The starting design is a 79-residue minibinder set against the beta-hydroxyacyl-(acyl-carrier-protein) dehydratase FabA/FabZ from Crocinitomicaceae. It meets the target with two helices, the loop joining them and the loop that follows. Nothing here has been assayed: structures and effects on binding alike are a model's predictions.

Target sequence: MILKDTFYTINSLKLEEQALEANITIDANHSIFEGHFPGNPVTPGVVQLELIKELLSTQFGEKIQLKTLSNSKFLAVLNPVNTPEVHVKMTVVTQEDDSLKVSGQMITGEVVCLKFSGIYTKG

Starting design: SKEERERRILRILVKALKALAKAEIKERDRLIFIIEFVLMMRFSEEVKSVLRKALNDAKAGKDLKKVLERMIRELEKFI

The two are predicted to dock like this:
Amino acid sequence: MILKDTFYTINSLKLEEQALEANITIDANHSIFEGHFPGNPVTPGVVQLELIKELLSTQFGEKIQLKTLSNSKFLAVLNPVNTPEVHVKMTVVTQEDDSLKVSGQMITGEVVCLKFSGIYTKG
Amino acid sequence: SKEERERRILRILVKALKALAKAEIKERDRLIFIIEFVLMMRFSEEVKSVLRKALNDAKAGKDLKKVLERMIRELEKFI
């Protein structure tokens, strides 16, 4: 994992039936933000997608890979300066072939930053 | 230095882009938007040139997997 424990830390991660919910803290001083103007860091969308993959790998204890990006909508800038805590709410359905059908959203403060859906494979 | 900062950022981006490149992307506009986001970052003109070519190829209807793979290979030259 390239982001976990450097770009973000997991405060909580819990799966109940098909609902996977995470609370994470993003390090606003991470070097990825050096590529933006001071005081206005922007998390690239591809980094947000990688973060989702890492949460799934952490939950299931194995390497998870994105197979199909079915949809993604980046609705707001993920800026950790004033709201470093991020809530991730996902529906995770294990399919017959053991792949994961996932949909969800990332929320900072009360603002939805990302809505996404995709298929993930184990291994 | 500016070059070392750029290398650190590119290592992270390239790893995330490689993971995306393994996936089937259902909609062209999703890849275009991803590349446009990366172009907003402060990079050298050489890196921006790679990103702009990839963006133009994606907008022109070229194969998205090949566009992404070529972009990644070109970005790796700066790491």
């Amino acid at each position: 994992m390239i982001l976990k424990d450097t770009f973000y830390t997991i405060n909580s991660l819990k799966l109940e039936e098909q609902a996977l919910e995470a609370n994470i803290t993003i390090d606003a001083n991470h070097s990825i933000f050096e590529g933006h103007f001071p005081g206005n860091p922007v998390t690239p969308g591809v980094v947000q997608l990688e973060l989702i993959k890492e949460l799934l790998s952490t939950q299931f204890g194995e390497k998870i890979q994105l197979k199909t990006l079915s949809n993604s909508k980046f609705l707001a800038v993920l800026n950790p300066v004033n709201t470093p805590e991020v809530h991730v709410k996902m529906t995770v359905v294990t399919q017959e072939d053991d792949s994961l059908k996932v949909s969800g959203q990332m929320i900072t403060g009360e603002v939805v930053c990302l809505k996404f859906s995709g298929i993930y494979t184990k291994g | 230095s500016k070059e070392e900062r750029e290398r650190r950022i590119l290592r992270i981006l390239v790893k995330a882009l490689k993971a995306l490149a393994k996936a089937e992307i259902k909609e062209r506009d999703r890849l275009i938007f991803i590349i446009e986001f990366v172009l907003m970052m402060r990079f050298s003109e050489e890196v921006k040139s790679v990103l702009r070519k990839a963006l133009n190829d994606a907008k022109a209807g070229k194969d998205l997997k090949k566009v992404l793979e070529r972009m990644i290979r070109e970005l790796e030259k700066f790491i």

The binder's first helix lies across target I2, I32, E34, P44, V46 and E50. The joining loop pairs backbone to backbone with a target strand at K67 and L69. The second helix runs from target N71, S72 and F74 toward P44 and G45, and the next loop reaches target G35 and H36. This design is the first reference, the best version so far, on which each round builds and against which it is judged.

Round 1 changes R to I at position 5, in the first helix, where arginine rests on target E34 and hydrogen-bonds to its backbone. The predicted effect is negative. The model cannot place the variant reliably, but isoleucine's inability to make that side-chain bond is a plausible cause.

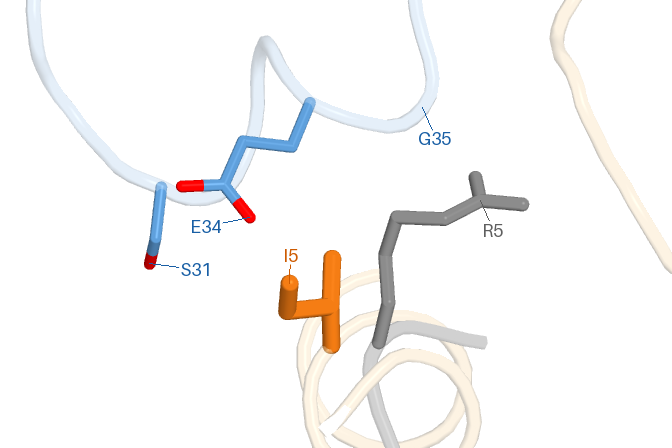
R to I at position 5, with the old side chain gray, the new one orange and target S31, E34 and G35 blue. Each close-up shows one of several predicted models, with close polar atoms joined by dashes; some don't hold up in repeat predictions, and the text doesn't count them.

Round 2 tries M to F at position 41, a loop residue lying against target H36 and P44. The variant is less likely to bind, by the model, and its placement is uncertain. A rigid ring may fit this spot less well than flexible methionine.

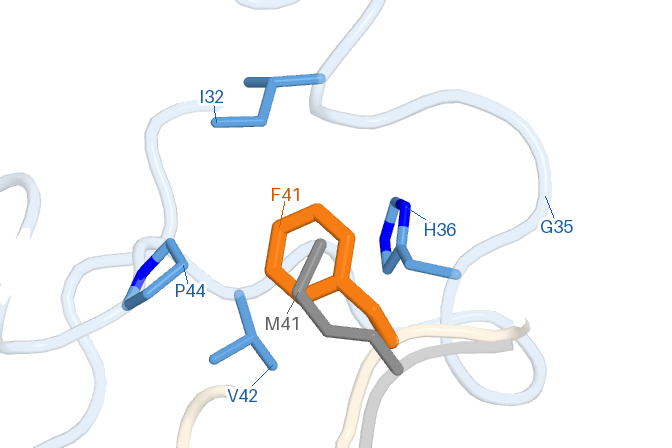
M to F at position 41, near target G35, H36 and P44.

Round 3 substitutes R to S at position 30, in the second helix. The arginine leans on target S72 and hydrogen-bonds to its backbone and to target N71. The modelled interface improves greatly, and this becomes the reference. Serine bonds to both the backbone and the side chain of target S72. Binder K26, E27 and I34 gain contacts with target L69, N71 and F74 respectively, though some contacts with target E50, G45 and G35 are lost. The short side chain probably lets the binder settle closer to the strand.

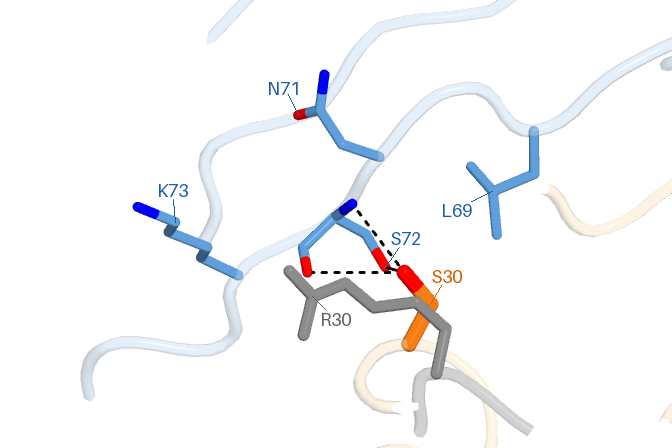
R to S at position 30, beside target N71 and S72.

Round 4 changes E to L at position 24, whose backbone pairs with target K67 and L69. This is predicted to impair binding severely, and no dependable bound arrangement emerges. Leucine could in principle make the same backbone bonds, so the contacts do not explain the loss.

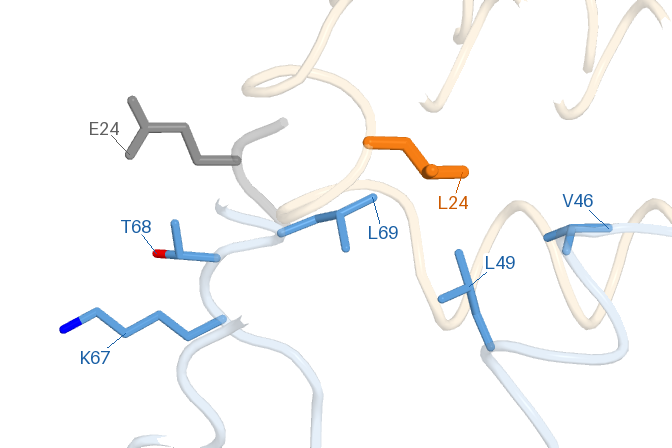
E to L at position 24, with the variant overlaid on the earlier design's pose, near target K67, T68 and L69.

Round 5 tests E to T at position 24, replacing the same strand-pairing glutamate. The predicted effect is neutral, and the reference keeps E24. Threonine preserves both backbone bonds, which suggests that the negative charge is dispensable.

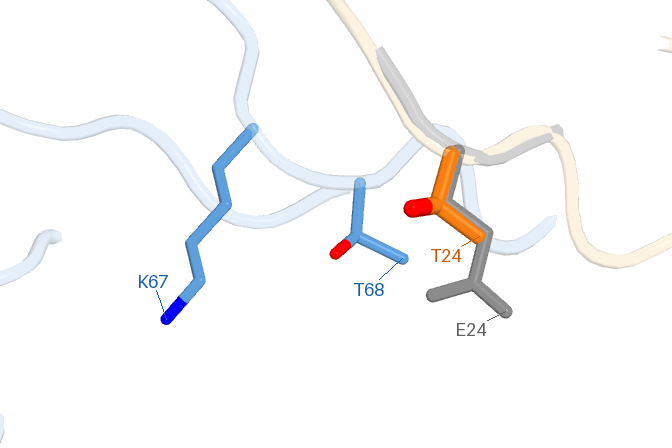
E to T at position 24, beside target K67 and T68.

Round 6 makes the substitution R to K at position 8, where the first helix forms a salt bridge with target E34. Predicted binding is essentially unchanged, so R8 stays. Lysine only grazes target S31 and E34, implying that the bridge contributes little.

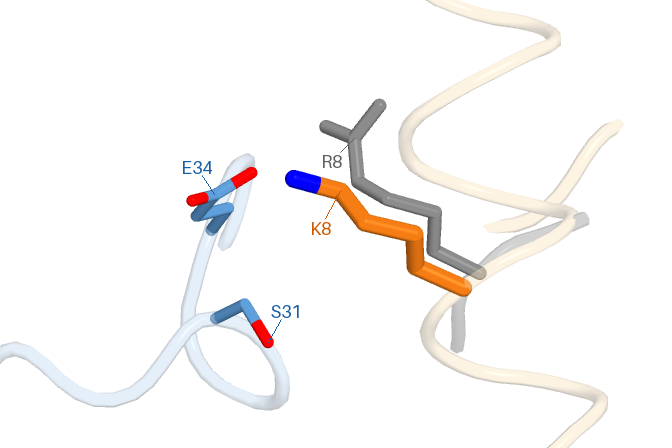
R to K at position 8, with target S31 and E34.

Round 7 reverses the charge facing target E34, with R to E at position 8. The modelled interface holds level, and the substitution is not kept. Glutamate hydrogen-bonds to target S31, and binder A16 regains contact with target E50. The salt bridge again appears optional.

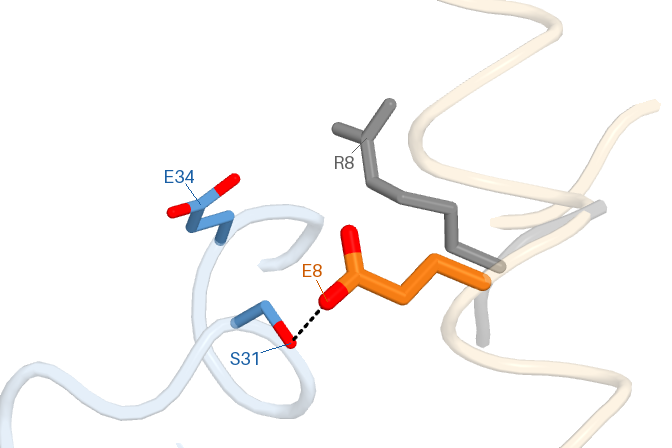
R to E at position 8, with target S31 and E34.

Round 8 changes E to K at position 27, a loop residue resting on target N71. By the model, the variant is about as likely to bind, and the reference stands. Lysine makes the same contact, which seems indifferent to the sign of the charge.

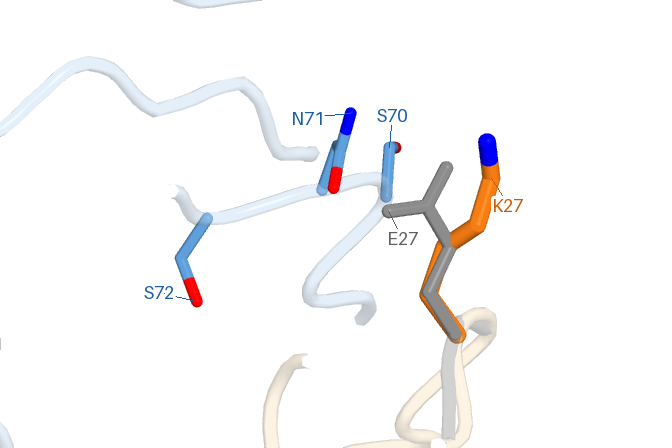
E to K at position 27, along target S70, N71 and S72.

Round 9 tries A to R at position 23, where alanine sits against target L66 and K67. The predicted effect is strongly negative, with no trustworthy placement of the binder. A long side chain here may push the neighbouring backbone away from the target strand.

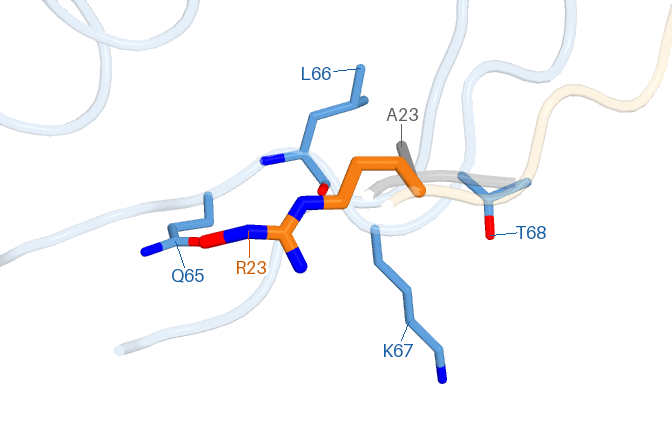
A to R at position 23, near target Q65, L66 and K67.

Round 10 substitutes I to M at position 9, which meets target I32 from the first helix. The model registers no real change, and I9 remains. Methionine covers the same residue, so either hydrophobic side chain seems adequate.

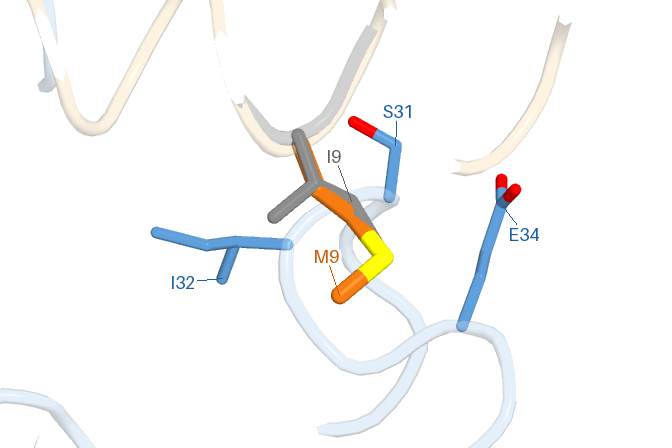
I to M at position 9, facing target S31, I32 and E34.

Round 11 changes S to Y at position 30, replacing the serine that hydrogen-bonds to target S72. The modelled interface deteriorates sharply. Tyrosine spreads over target L69 through S72 and bonds to N71 and the S70 backbone, but the bonds to S72 disappear and binder E27 loses target N71. As with arginine, bulk probably prevents the close fit that serine allows.

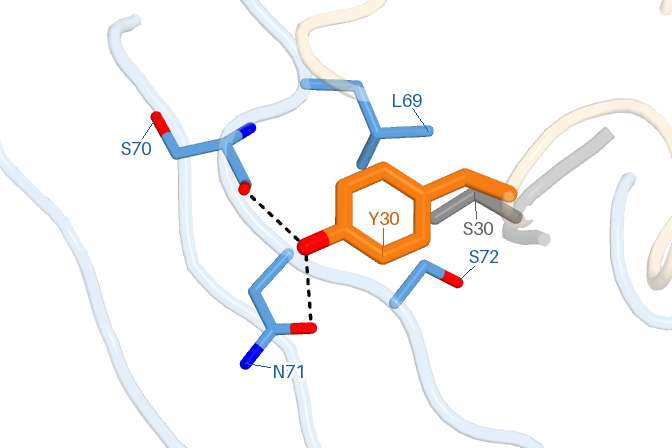
S to Y at position 30, along target L69 through S72.

Round 12 combines L to F at position 13, A to M at position 23 and F to Y at position 37. In the reference, L13 brushes target P44 and V46, A23 meets target L66 and K67, and F37 lies on target F74 and V77. The combination is far less likely to bind, by the model. Its position on the target is unresolved, and this round alone cannot apportion the loss.

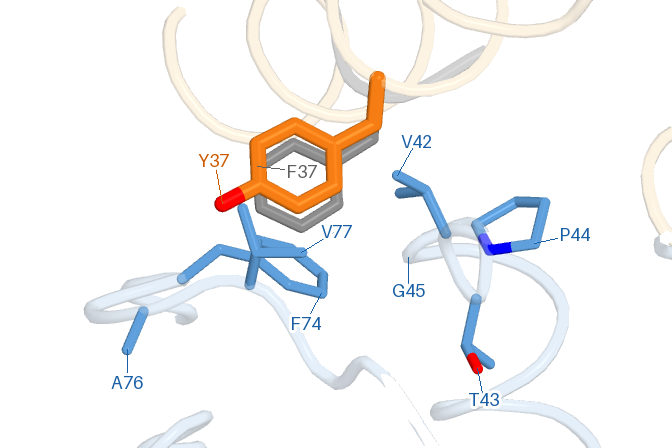
F to Y at position 37, among target P44, G45, F74 and V77.

Round 13 tests K to H at position 22, at the end of the first helix, where lysine just reaches target Q65. Predicted binding stays about the same, and K22 is retained. Histidine only skims target L66 and K67, consistent with a peripheral position.

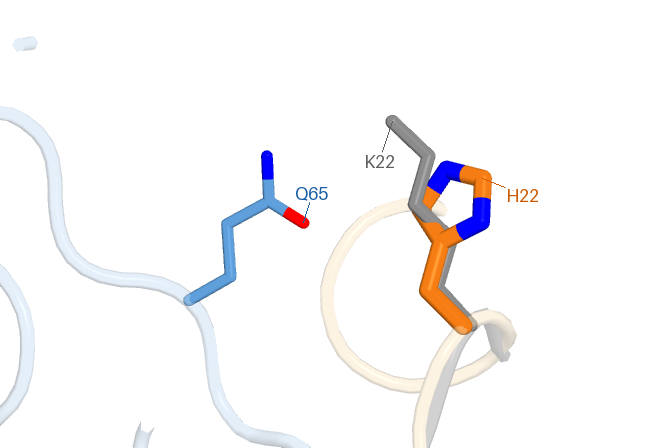
K to H at position 22, near target Q65.

Round 14 brings together K to Y at position 15, L to W at position 20 and F to T at position 37. Binder K15 contacts target I2, L20 contacts target V46, and F37 contacts target F74 and V77. Together they are predicted to impair binding greatly. Y15 touches target I2 and E50, W20 moves onto target L49 and L69, and T37 meets target V42 and bonds to the G45 backbone. Meanwhile binder K26 loses its backbone bond to target L69 and its packing against L69 and S70. Disturbed strand pairing may outweigh the added contacts.

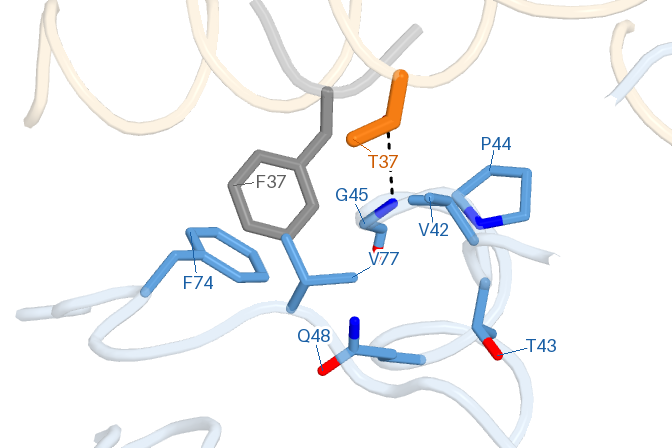
F to T at position 37, with target V42, G45, F74 and V77.

Round 15 takes A to M at position 23 alone, replacing the methyl group against target L66 and K67. The predicted effect is heavily negative, and the model settles on no reliable complex. This substitution could by itself account for round 12. Since charged arginine and nonpolar methionine fare alike, size is the likely problem.

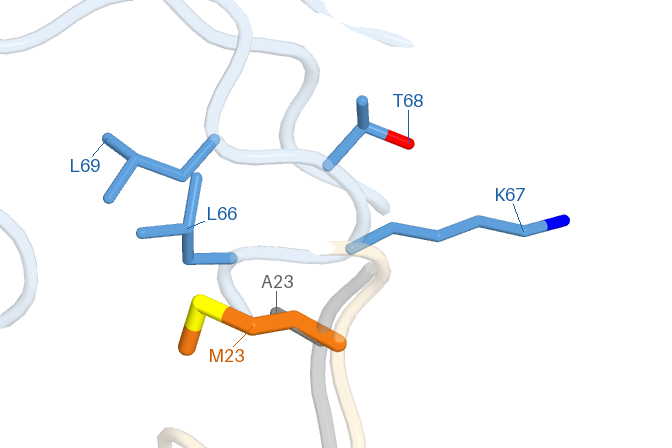
A to M at position 23, beside target L66 through L69.

Round 16 changes E to I at position 27, the glutamate lying against target N71. The modelled interface deteriorates, although isoleucine keeps that contact. The contacts offer no explanation; perhaps this loop suits flexible, polar glutamate or lysine better than a branched hydrophobic residue.

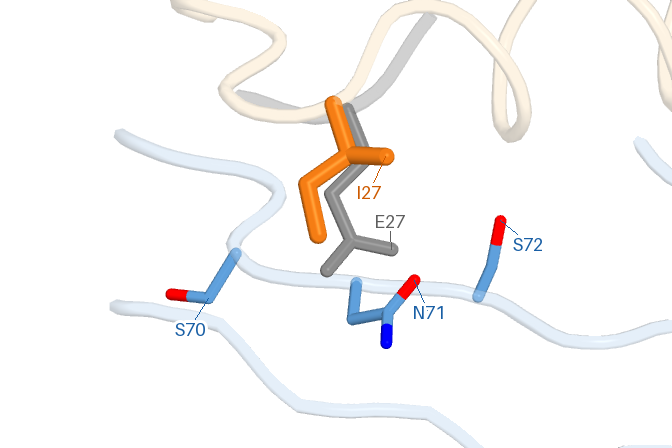
E to I at position 27, along target S70, N71 and S72.

Round 17 applies F to T at position 37 alone, removing the ring that rests on target F74 and V77. This is predicted to improve binding, and T37 joins S30 in the reference. Threonine fits against target P44, G45 and F74 and hydrogen-bonds to the G45 backbone. Binder F33 and I34 gain target K73 and L49 respectively, while binder M41 trades target H36 for I32. A small hydroxyl-bearing side chain likely satisfies backbone that phenylalanine can only cover. The loss in round 14 therefore probably involves Y15, W20 or both.

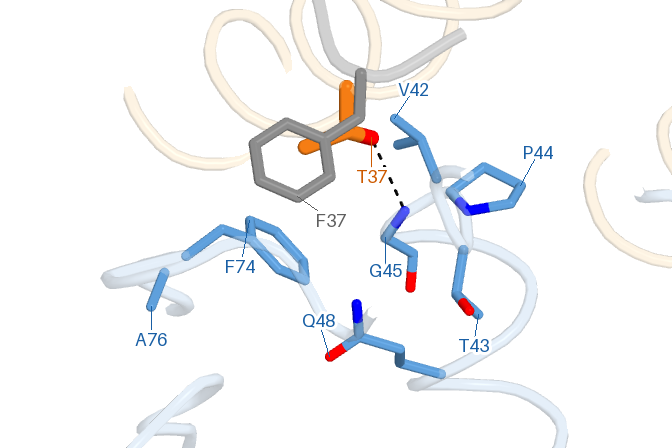
F to T at position 37, with target P44, G45 and F74.

Round 18 combines A to H at position 19, V to L at position 38 and R to P at position 42. Binder A19 scarcely reaches target E50 and K53, V38 has only slight contact with target P44, and R42 rests on target H36 while bonding to the G35 backbone. The predicted effect is positive, and all three are carried forward. H19 lies against target I2, E50 and K53 and hydrogen-bonds to E50. L38 presses on target P44, P42 sits against target G35 and H36, and binder L13 gains target I32. Fuller packing may explain the gain, but no single substitution can be credited.

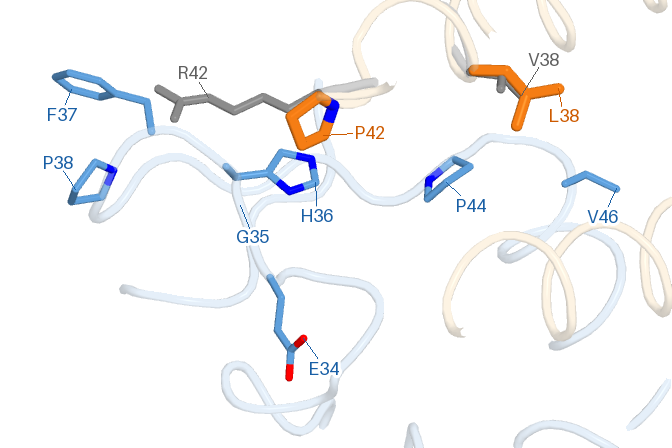
R to P at position 42 and V to L at position 38, near target G35, H36 and P44.

The best design of the series carries H19, S30, T37, L38 and P42. It is far more likely to bind than the start, by the model, and its interface is predicted with confidence.

Final design: SKEERERRILRILVKALKHLAKAEIKERDSLIFIIETLLMMPFSEEVKSVLRKALNDAKAGKDLKKVLERMIRELEKFI

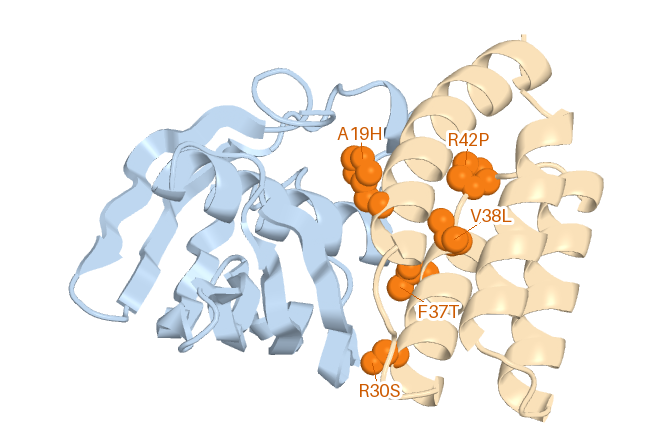
The whole final complex, with the target pale blue, the binder pale orange and side chains that differ from the start as orange spheres.

For this target, the predictions favor a binder that closely engages exposed backbone. Binder positions 24 and 26 pair with the strand at target K67 and L69, with a small alanine beside them at 23. Short hydroxyl side chains suit positions 30 and 37, serine for target S72 and threonine for target G45. Around these anchors, hydrophobic residues cover target I32, P44, V46 and F74. Binder R5 and M41 are worth keeping, and H19, L38 and P42 are favored as a set. Binder positions 8, 9 and 22 allow some latitude, as do threonine at 24 and lysine at 27. The predictions argue against long or bulky side chains at 23 and 30, leucine at 24, isoleucine at 5 or 27, phenylalanine at 41, and large aromatics together at 15 and 20.